Designing a nanobody against ribosomal protein uL30

The surface we are looking at belongs to bacterial uL30, a protein of the large ribosomal subunit. Our binder, a nanobody of 124 residues, covers a patch where a helix lies alongside beta strands. Everything I say about structure and binding comes from computer prediction, and none of it from the bench.

The target sequence: MAKMAKTFVVTLKRSTIKCTQDQKDAVRVLGLKKIRQTVEVKDSAAARGNIMKVQHLIDVEVKG

The starting nanobody: QVQLVESGGGLVQAGGSLTLSCVASGRTSLILSSGWFRQAPGKEREFVAAIYVLGGRTNYADSVKGRFTISRDDAKNTVYLQMNSLKPEETAVYYCAASRRLRTRLRLEDVDYWGQGTQVTVSS

I number each chain sequentially, without an antibody numbering scheme. At the start, L32 in the binder's CDR1 loop rests on the target's V60, E61 and V62, while L54 in CDR2 meets the target's F8, R48 and I51. In CDR3, R100 hydrogen-bonds to the backbone of target G64, R101 lies against target E61, L102 makes a backbone hydrogen bond with target V60, and R103 forms a salt bridge with target D59. Each mutant is made from the best design so far.

Mutant 1. The L54F variant's predicted affinity is higher than that of the starting design. Like leucine, phenylalanine sits against the target's F8, R48 and I51, and a backbone hydrogen bond to target Q55 appears. The broader ring probably covers this largely greasy patch better. We keep L54F.

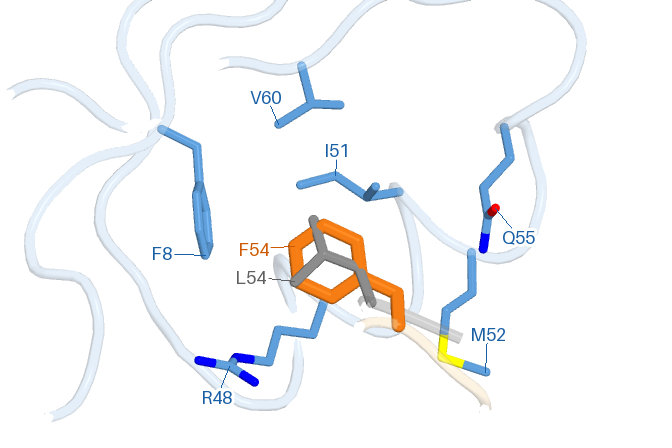
L54F near target F8, R48, I51 and Q55, with the old side chain gray, the new one orange and target residues blue. Only one of the repeated predictions is pictured each time, with dashes for its possible hydrogen bonds; a bond that most other predictions lack is treated as absent in the text.

Mutant 2. Against the best design so far, T104V in CDR3 likely wins on binding, by a wide margin. Threonine only grazes target H56, and valine only grazes target Q55, so direct contact explains little. Elsewhere, binder L30, L32 and Y52 gain packing on target V62, F8 and M52, respectively, although F54 loses its bond to Q55 and R103 its packing on D59. Swapping a hydroxyl for a methyl may reseat the binder. We carry T104V forward with L54F.

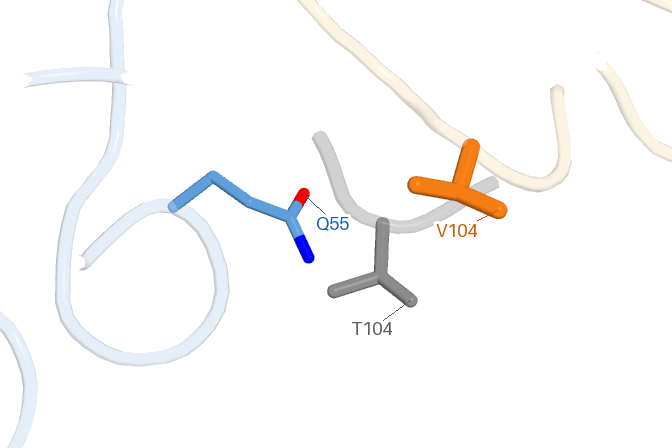
T104V beside target Q55, with the old binder laid onto the new pose.

Mutant 3. Next is the binder carrying V104N, which is predicted to underperform the best design so far. Asparagine brushes target H56, as threonine did, and binder L30 and Y52 lose their packing on the target. This partial reversal suggests that a nonpolar residue at 104 supports the better seating.

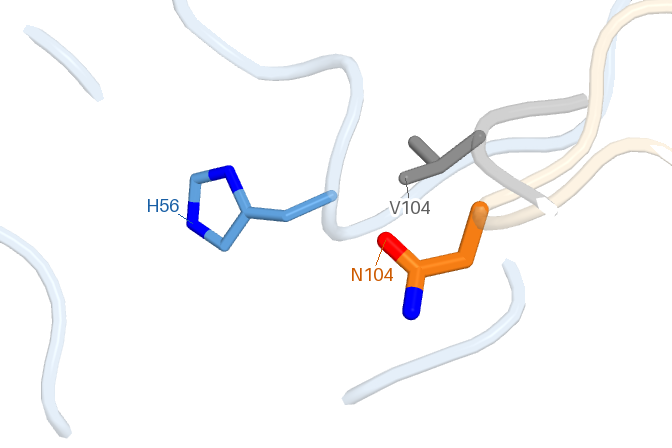
V104N beside target H56, with the old binder laid onto the new pose.

Mutant 4. L30M in CDR1 produces about equivalent binding in the model. Methionine keeps leucine's contact with target V62 and also reaches target G64. Either greasy side chain seems to serve, and the extra reach brings no clear benefit, so leucine stays.

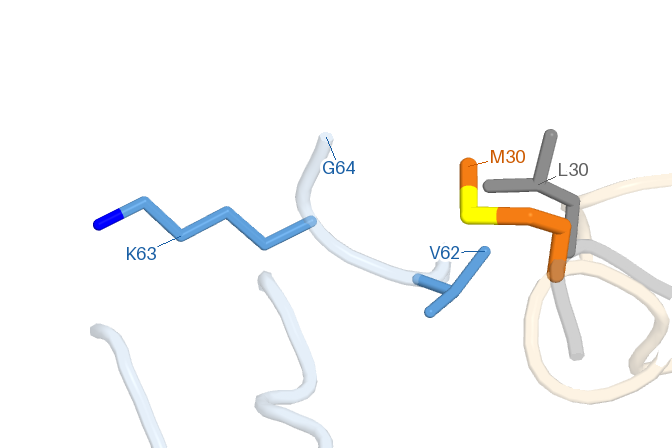
L30M with target V62, K63 and G64.

Mutant 5. The binder bearing G55M in CDR2 is predicted to fall far behind the best design so far. Glycine lightly touches target M52, whereas methionine finds no lasting contact. Binder L102 and V104 gain packing on target Q55, but that does not compensate. Perhaps the loop needs glycine's backbone freedom.

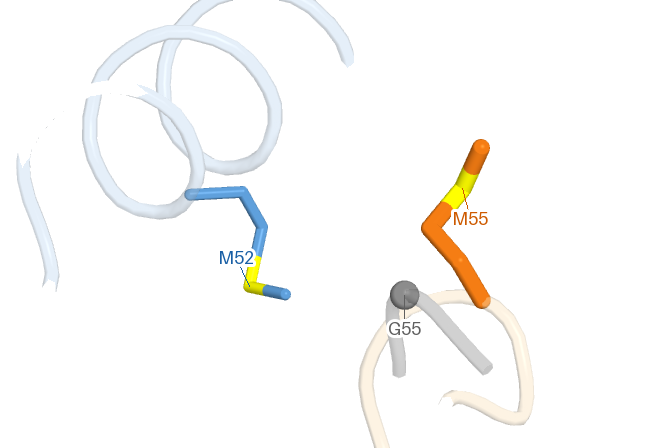
G55M near target M52.

Mutant 6. The F54Y variant's computed affinity is much lower. Tyrosine keeps target F8 and R48 and hydrogen-bonds to target K6, but gives up I51 and M52, which phenylalanine covers in the best design so far. Binder L30 and R100 also lose packing on target V62. The hydroxyl may draw the ring away from the helix to find a polar partner.

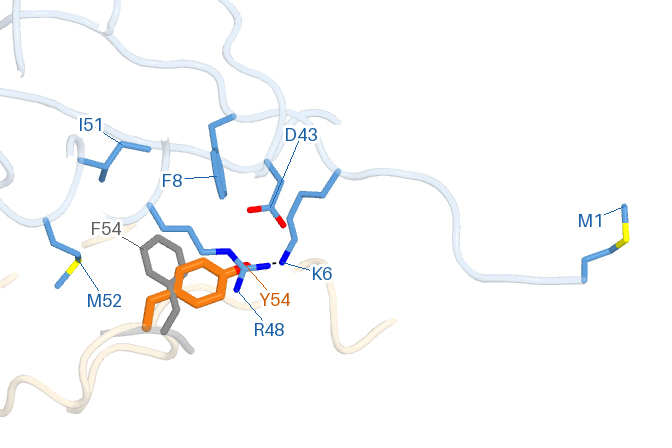
F54Y among target K6, F8, R48, I51 and M52.

Mutant 7. Against the best design so far, L32P likely loses heavily on binding. Leucine spans the target's F8, V60, E61 and V62. With proline, the model cannot place the binder reliably, so I cannot describe new contacts. Proline plausibly both shortens the hydrophobic reach and distorts CDR1.

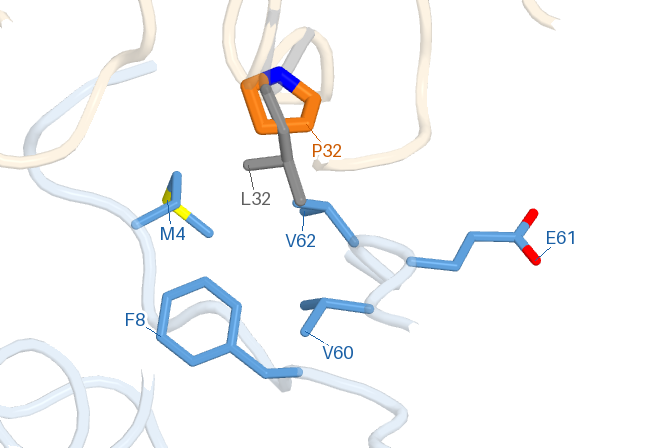
L32P with target F8, V60, E61 and V62.

Mutant 8. Now take the reversion F54L, which is expected to bind far less well than the best design so far. Leucine holds target R48 and M52 but misses F8 and I51, and binder Y52 loses its contacts with the helix. Even with V104 present, the patch appears to need the larger ring.

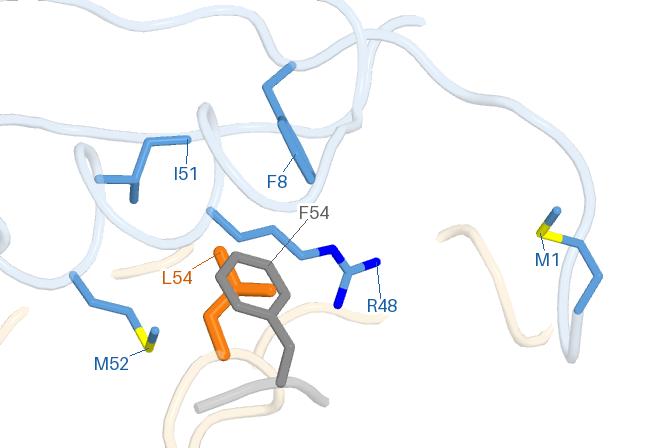
F54L with target F8, R48, I51 and M52.

Mutant 9. R103H in CDR3 produces much looser predicted binding. The salt bridge to target D59 disappears, a backbone hydrogen bond to target Q55 appears, and binder L30 and Y52 lose their hold. Histidine is shorter and mostly uncharged, so it is probably a poor partner for the aspartate.

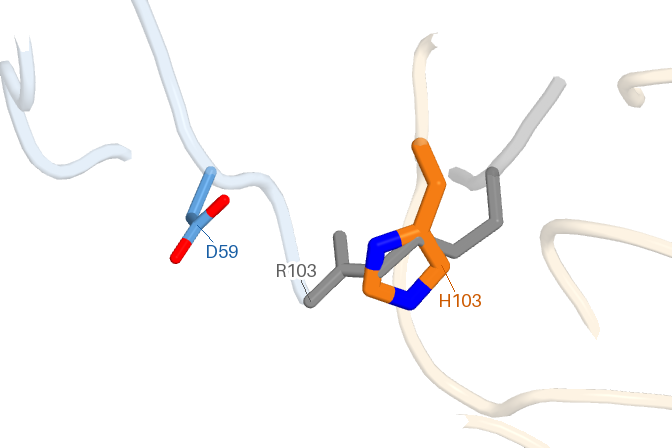
R103H near target D59.

Mutant 10. The binder bearing R100P does far worse in the prediction. In the best design so far, this arginine forms a salt bridge with target E61, lies against V62, and hydrogen-bonds to the backbone of V62 and G64. Proline retains only the backbone-to-backbone bond with V62, which suggests that the arginine side chain does much of the work.

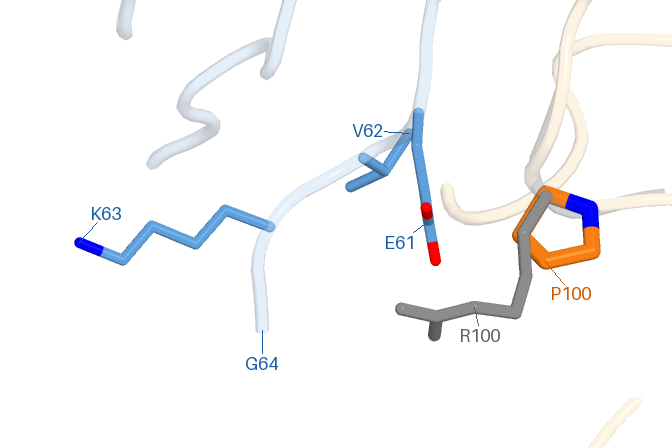
R100P along target E61 to G64.

Mutant 11. The F54I variant's modelled affinity is far lower. Isoleucine reaches target F8, R48 and I51 but loses M52, and binder L30, L32 and Y52 each shed packing. Being hydrophobic is apparently not enough here, and the flat shape of phenylalanine seems to matter.

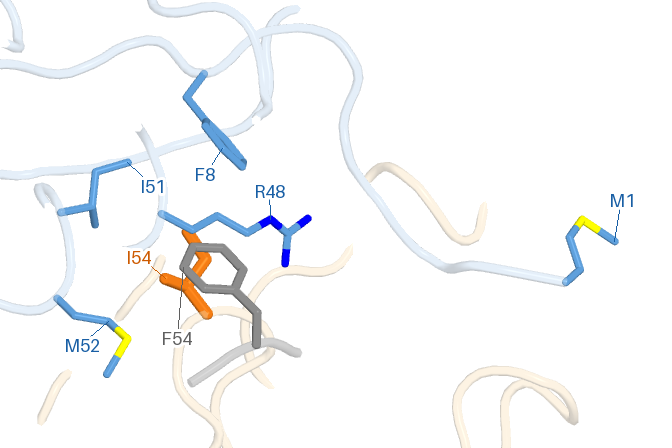
F54I with target F8, R48, I51 and M52.

Mutant 12. Against the best design so far, S29D in CDR1 likely ties on binding. Serine skims target K6 and V62, and aspartate skims only V62. The new negative charge makes no salt bridge with the lysine, and this peripheral position seems to care little. Serine stays.

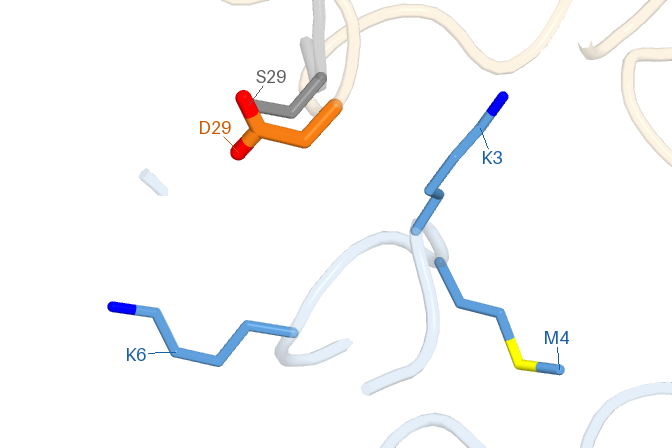
S29D near target K3, M4 and K6.

Mutant 13. Here is the binder carrying Y52L in CDR2, which is predicted to outperform the best design so far. Leucine preserves the packing on target M52 while giving up tyrosine's hydrogen bond to target Q55. Meanwhile, binder R57 gains a hydrogen bond to the backbone of target M52, possibly because the smaller neighbour lets it approach. Y52L joins L54F/T104V.

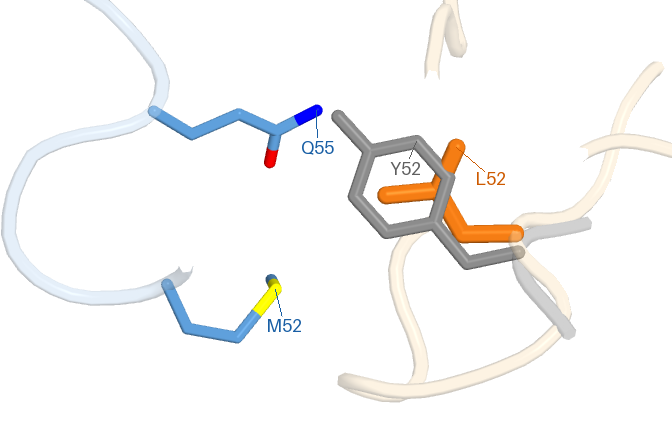
Y52L with target M52 and Q55.

Mutant 14. L30I produces looser binding in the model. Leucine rests on target V62, but isoleucine scarcely reaches it, and binder R100 loses its salt bridge to target E61 and part of its grip on V62. Since methionine was tolerated, branching next to the backbone may be the difficulty.

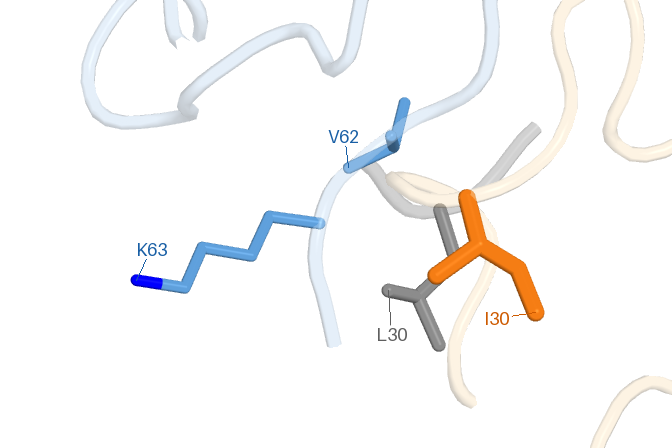
L30I with target V62 and K63.

Mutant 15. The binder bearing R100E is predicted to underperform by a large margin. Arginine's network of bonds gives way to glancing contacts with target V60, E61 and V62, and CDR1 loses contacts too. Glutamate probably repels E61, and its side chain cannot donate arginine's hydrogen bonds.

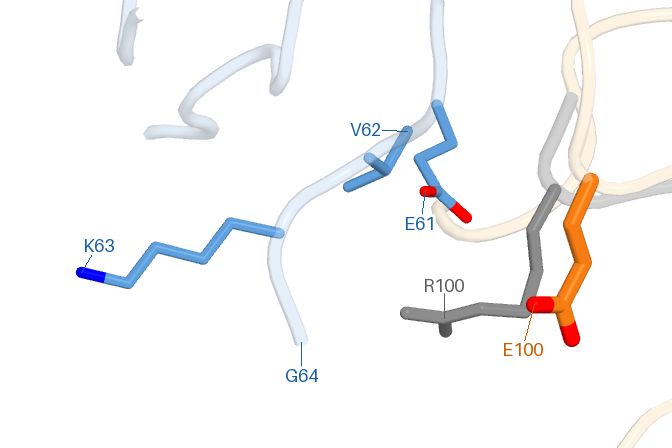
R100E along target E61 to G64.

Mutant 16. The predicted affinity of the L102V variant, in CDR3, is lower. Valine keeps both the packing and the backbone bond with target V60, so its own contacts do not explain the drop. Binder R101 gains a salt bridge to target D59, but R57 loses its hydrogen bonds to target M52 and Q55, hinting at a shift along the helix.

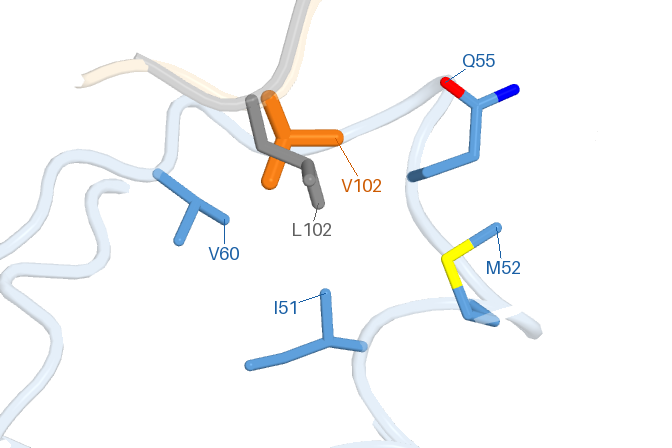
L102V with target I51, M52, Q55 and V60.

Mutant 17. Against the best design so far, L102M likely loses on binding. Methionine keeps the contacts with target V60 and adds I51 and Q55, yet binder R57 lets go of target M52, and L30 of target V62. As with valine, the cost seems to fall elsewhere, so leucine may be the shape that lets the other loops settle.

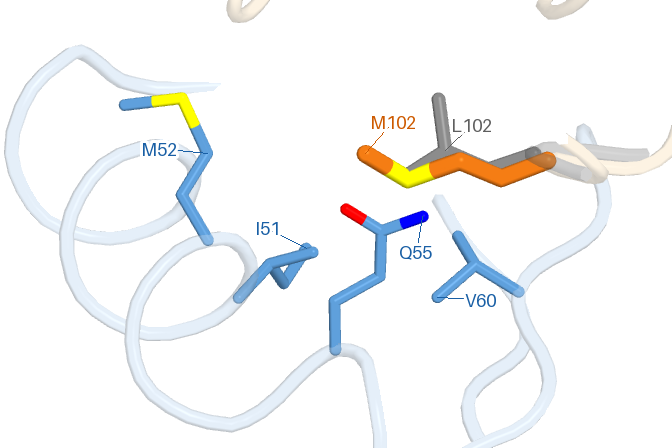
L102M with target I51, M52, Q55 and V60.

Mutant 18. Consider the binder carrying G55D, which is computed to bind much more weakly than the best design so far. Aspartate, like glycine, only brushes target M52, while binder R57 loses its hydrogen bonds to target M52 and Q55. A greasy and a charged replacement have now both fared badly, suggesting that this position has little tolerance for a side chain.

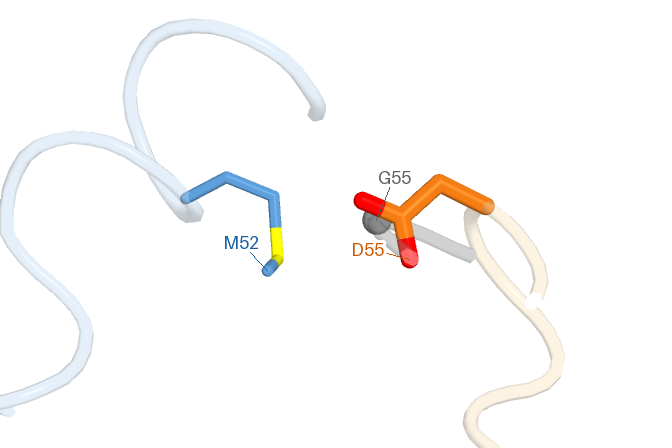
G55D near target M52.

The best design overall is Y52L/L54F/T104V. Its interface is modelled with confidence, and it is predicted to bind far better than the starting nanobody.

Its sequence: QVQLVESGGGLVQAGGSLTLSCVASGRTSLILSSGWFRQAPGKEREFVAAILVFGGRTNYADSVKGRFTISRDDAKNTVYLQMNSLKPEETAVYYCAASRRLRVRLRLEDVDYWGQGTQVTVSS

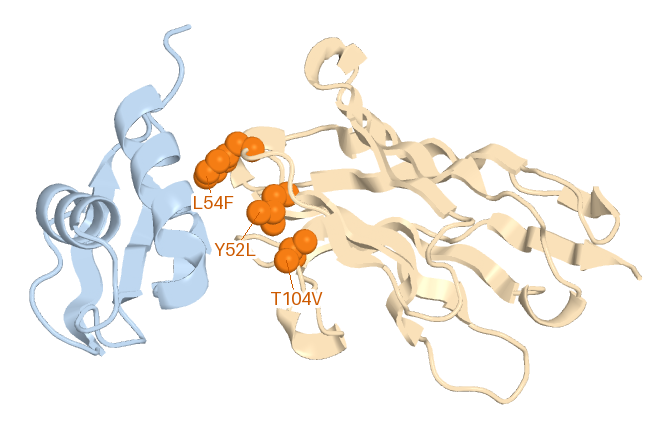
The final complex, with the target pale blue, the binder pale orange and the side chains that differ from the start as orange spheres.

So what does this target want? On the helix side, the predictions favor phenylalanine at binder position 54, covering target F8, R48, I51 and M52. They favor leucine at 52, with R57 bonding to the helix and glycine kept at 55. Along the target strand from D59 to V62, they favor arginines at binder positions 100 and 103, paired with E61 and D59, and leucines at 32 and 102. Position 30 takes leucine or methionine, and position 29 takes serine or aspartate. Position 104 does best with nonpolar valine, although it hardly meets the target.

The predictions argue against tyrosine or aliphatic residues at 54, polar residues at 104, proline at 32, beta branching at 30 or 102, and giving up the positive charge at 100 or 103. They also caution against chasing an extra contact, as with methionine at 102, when it costs the neighbouring loops their hold.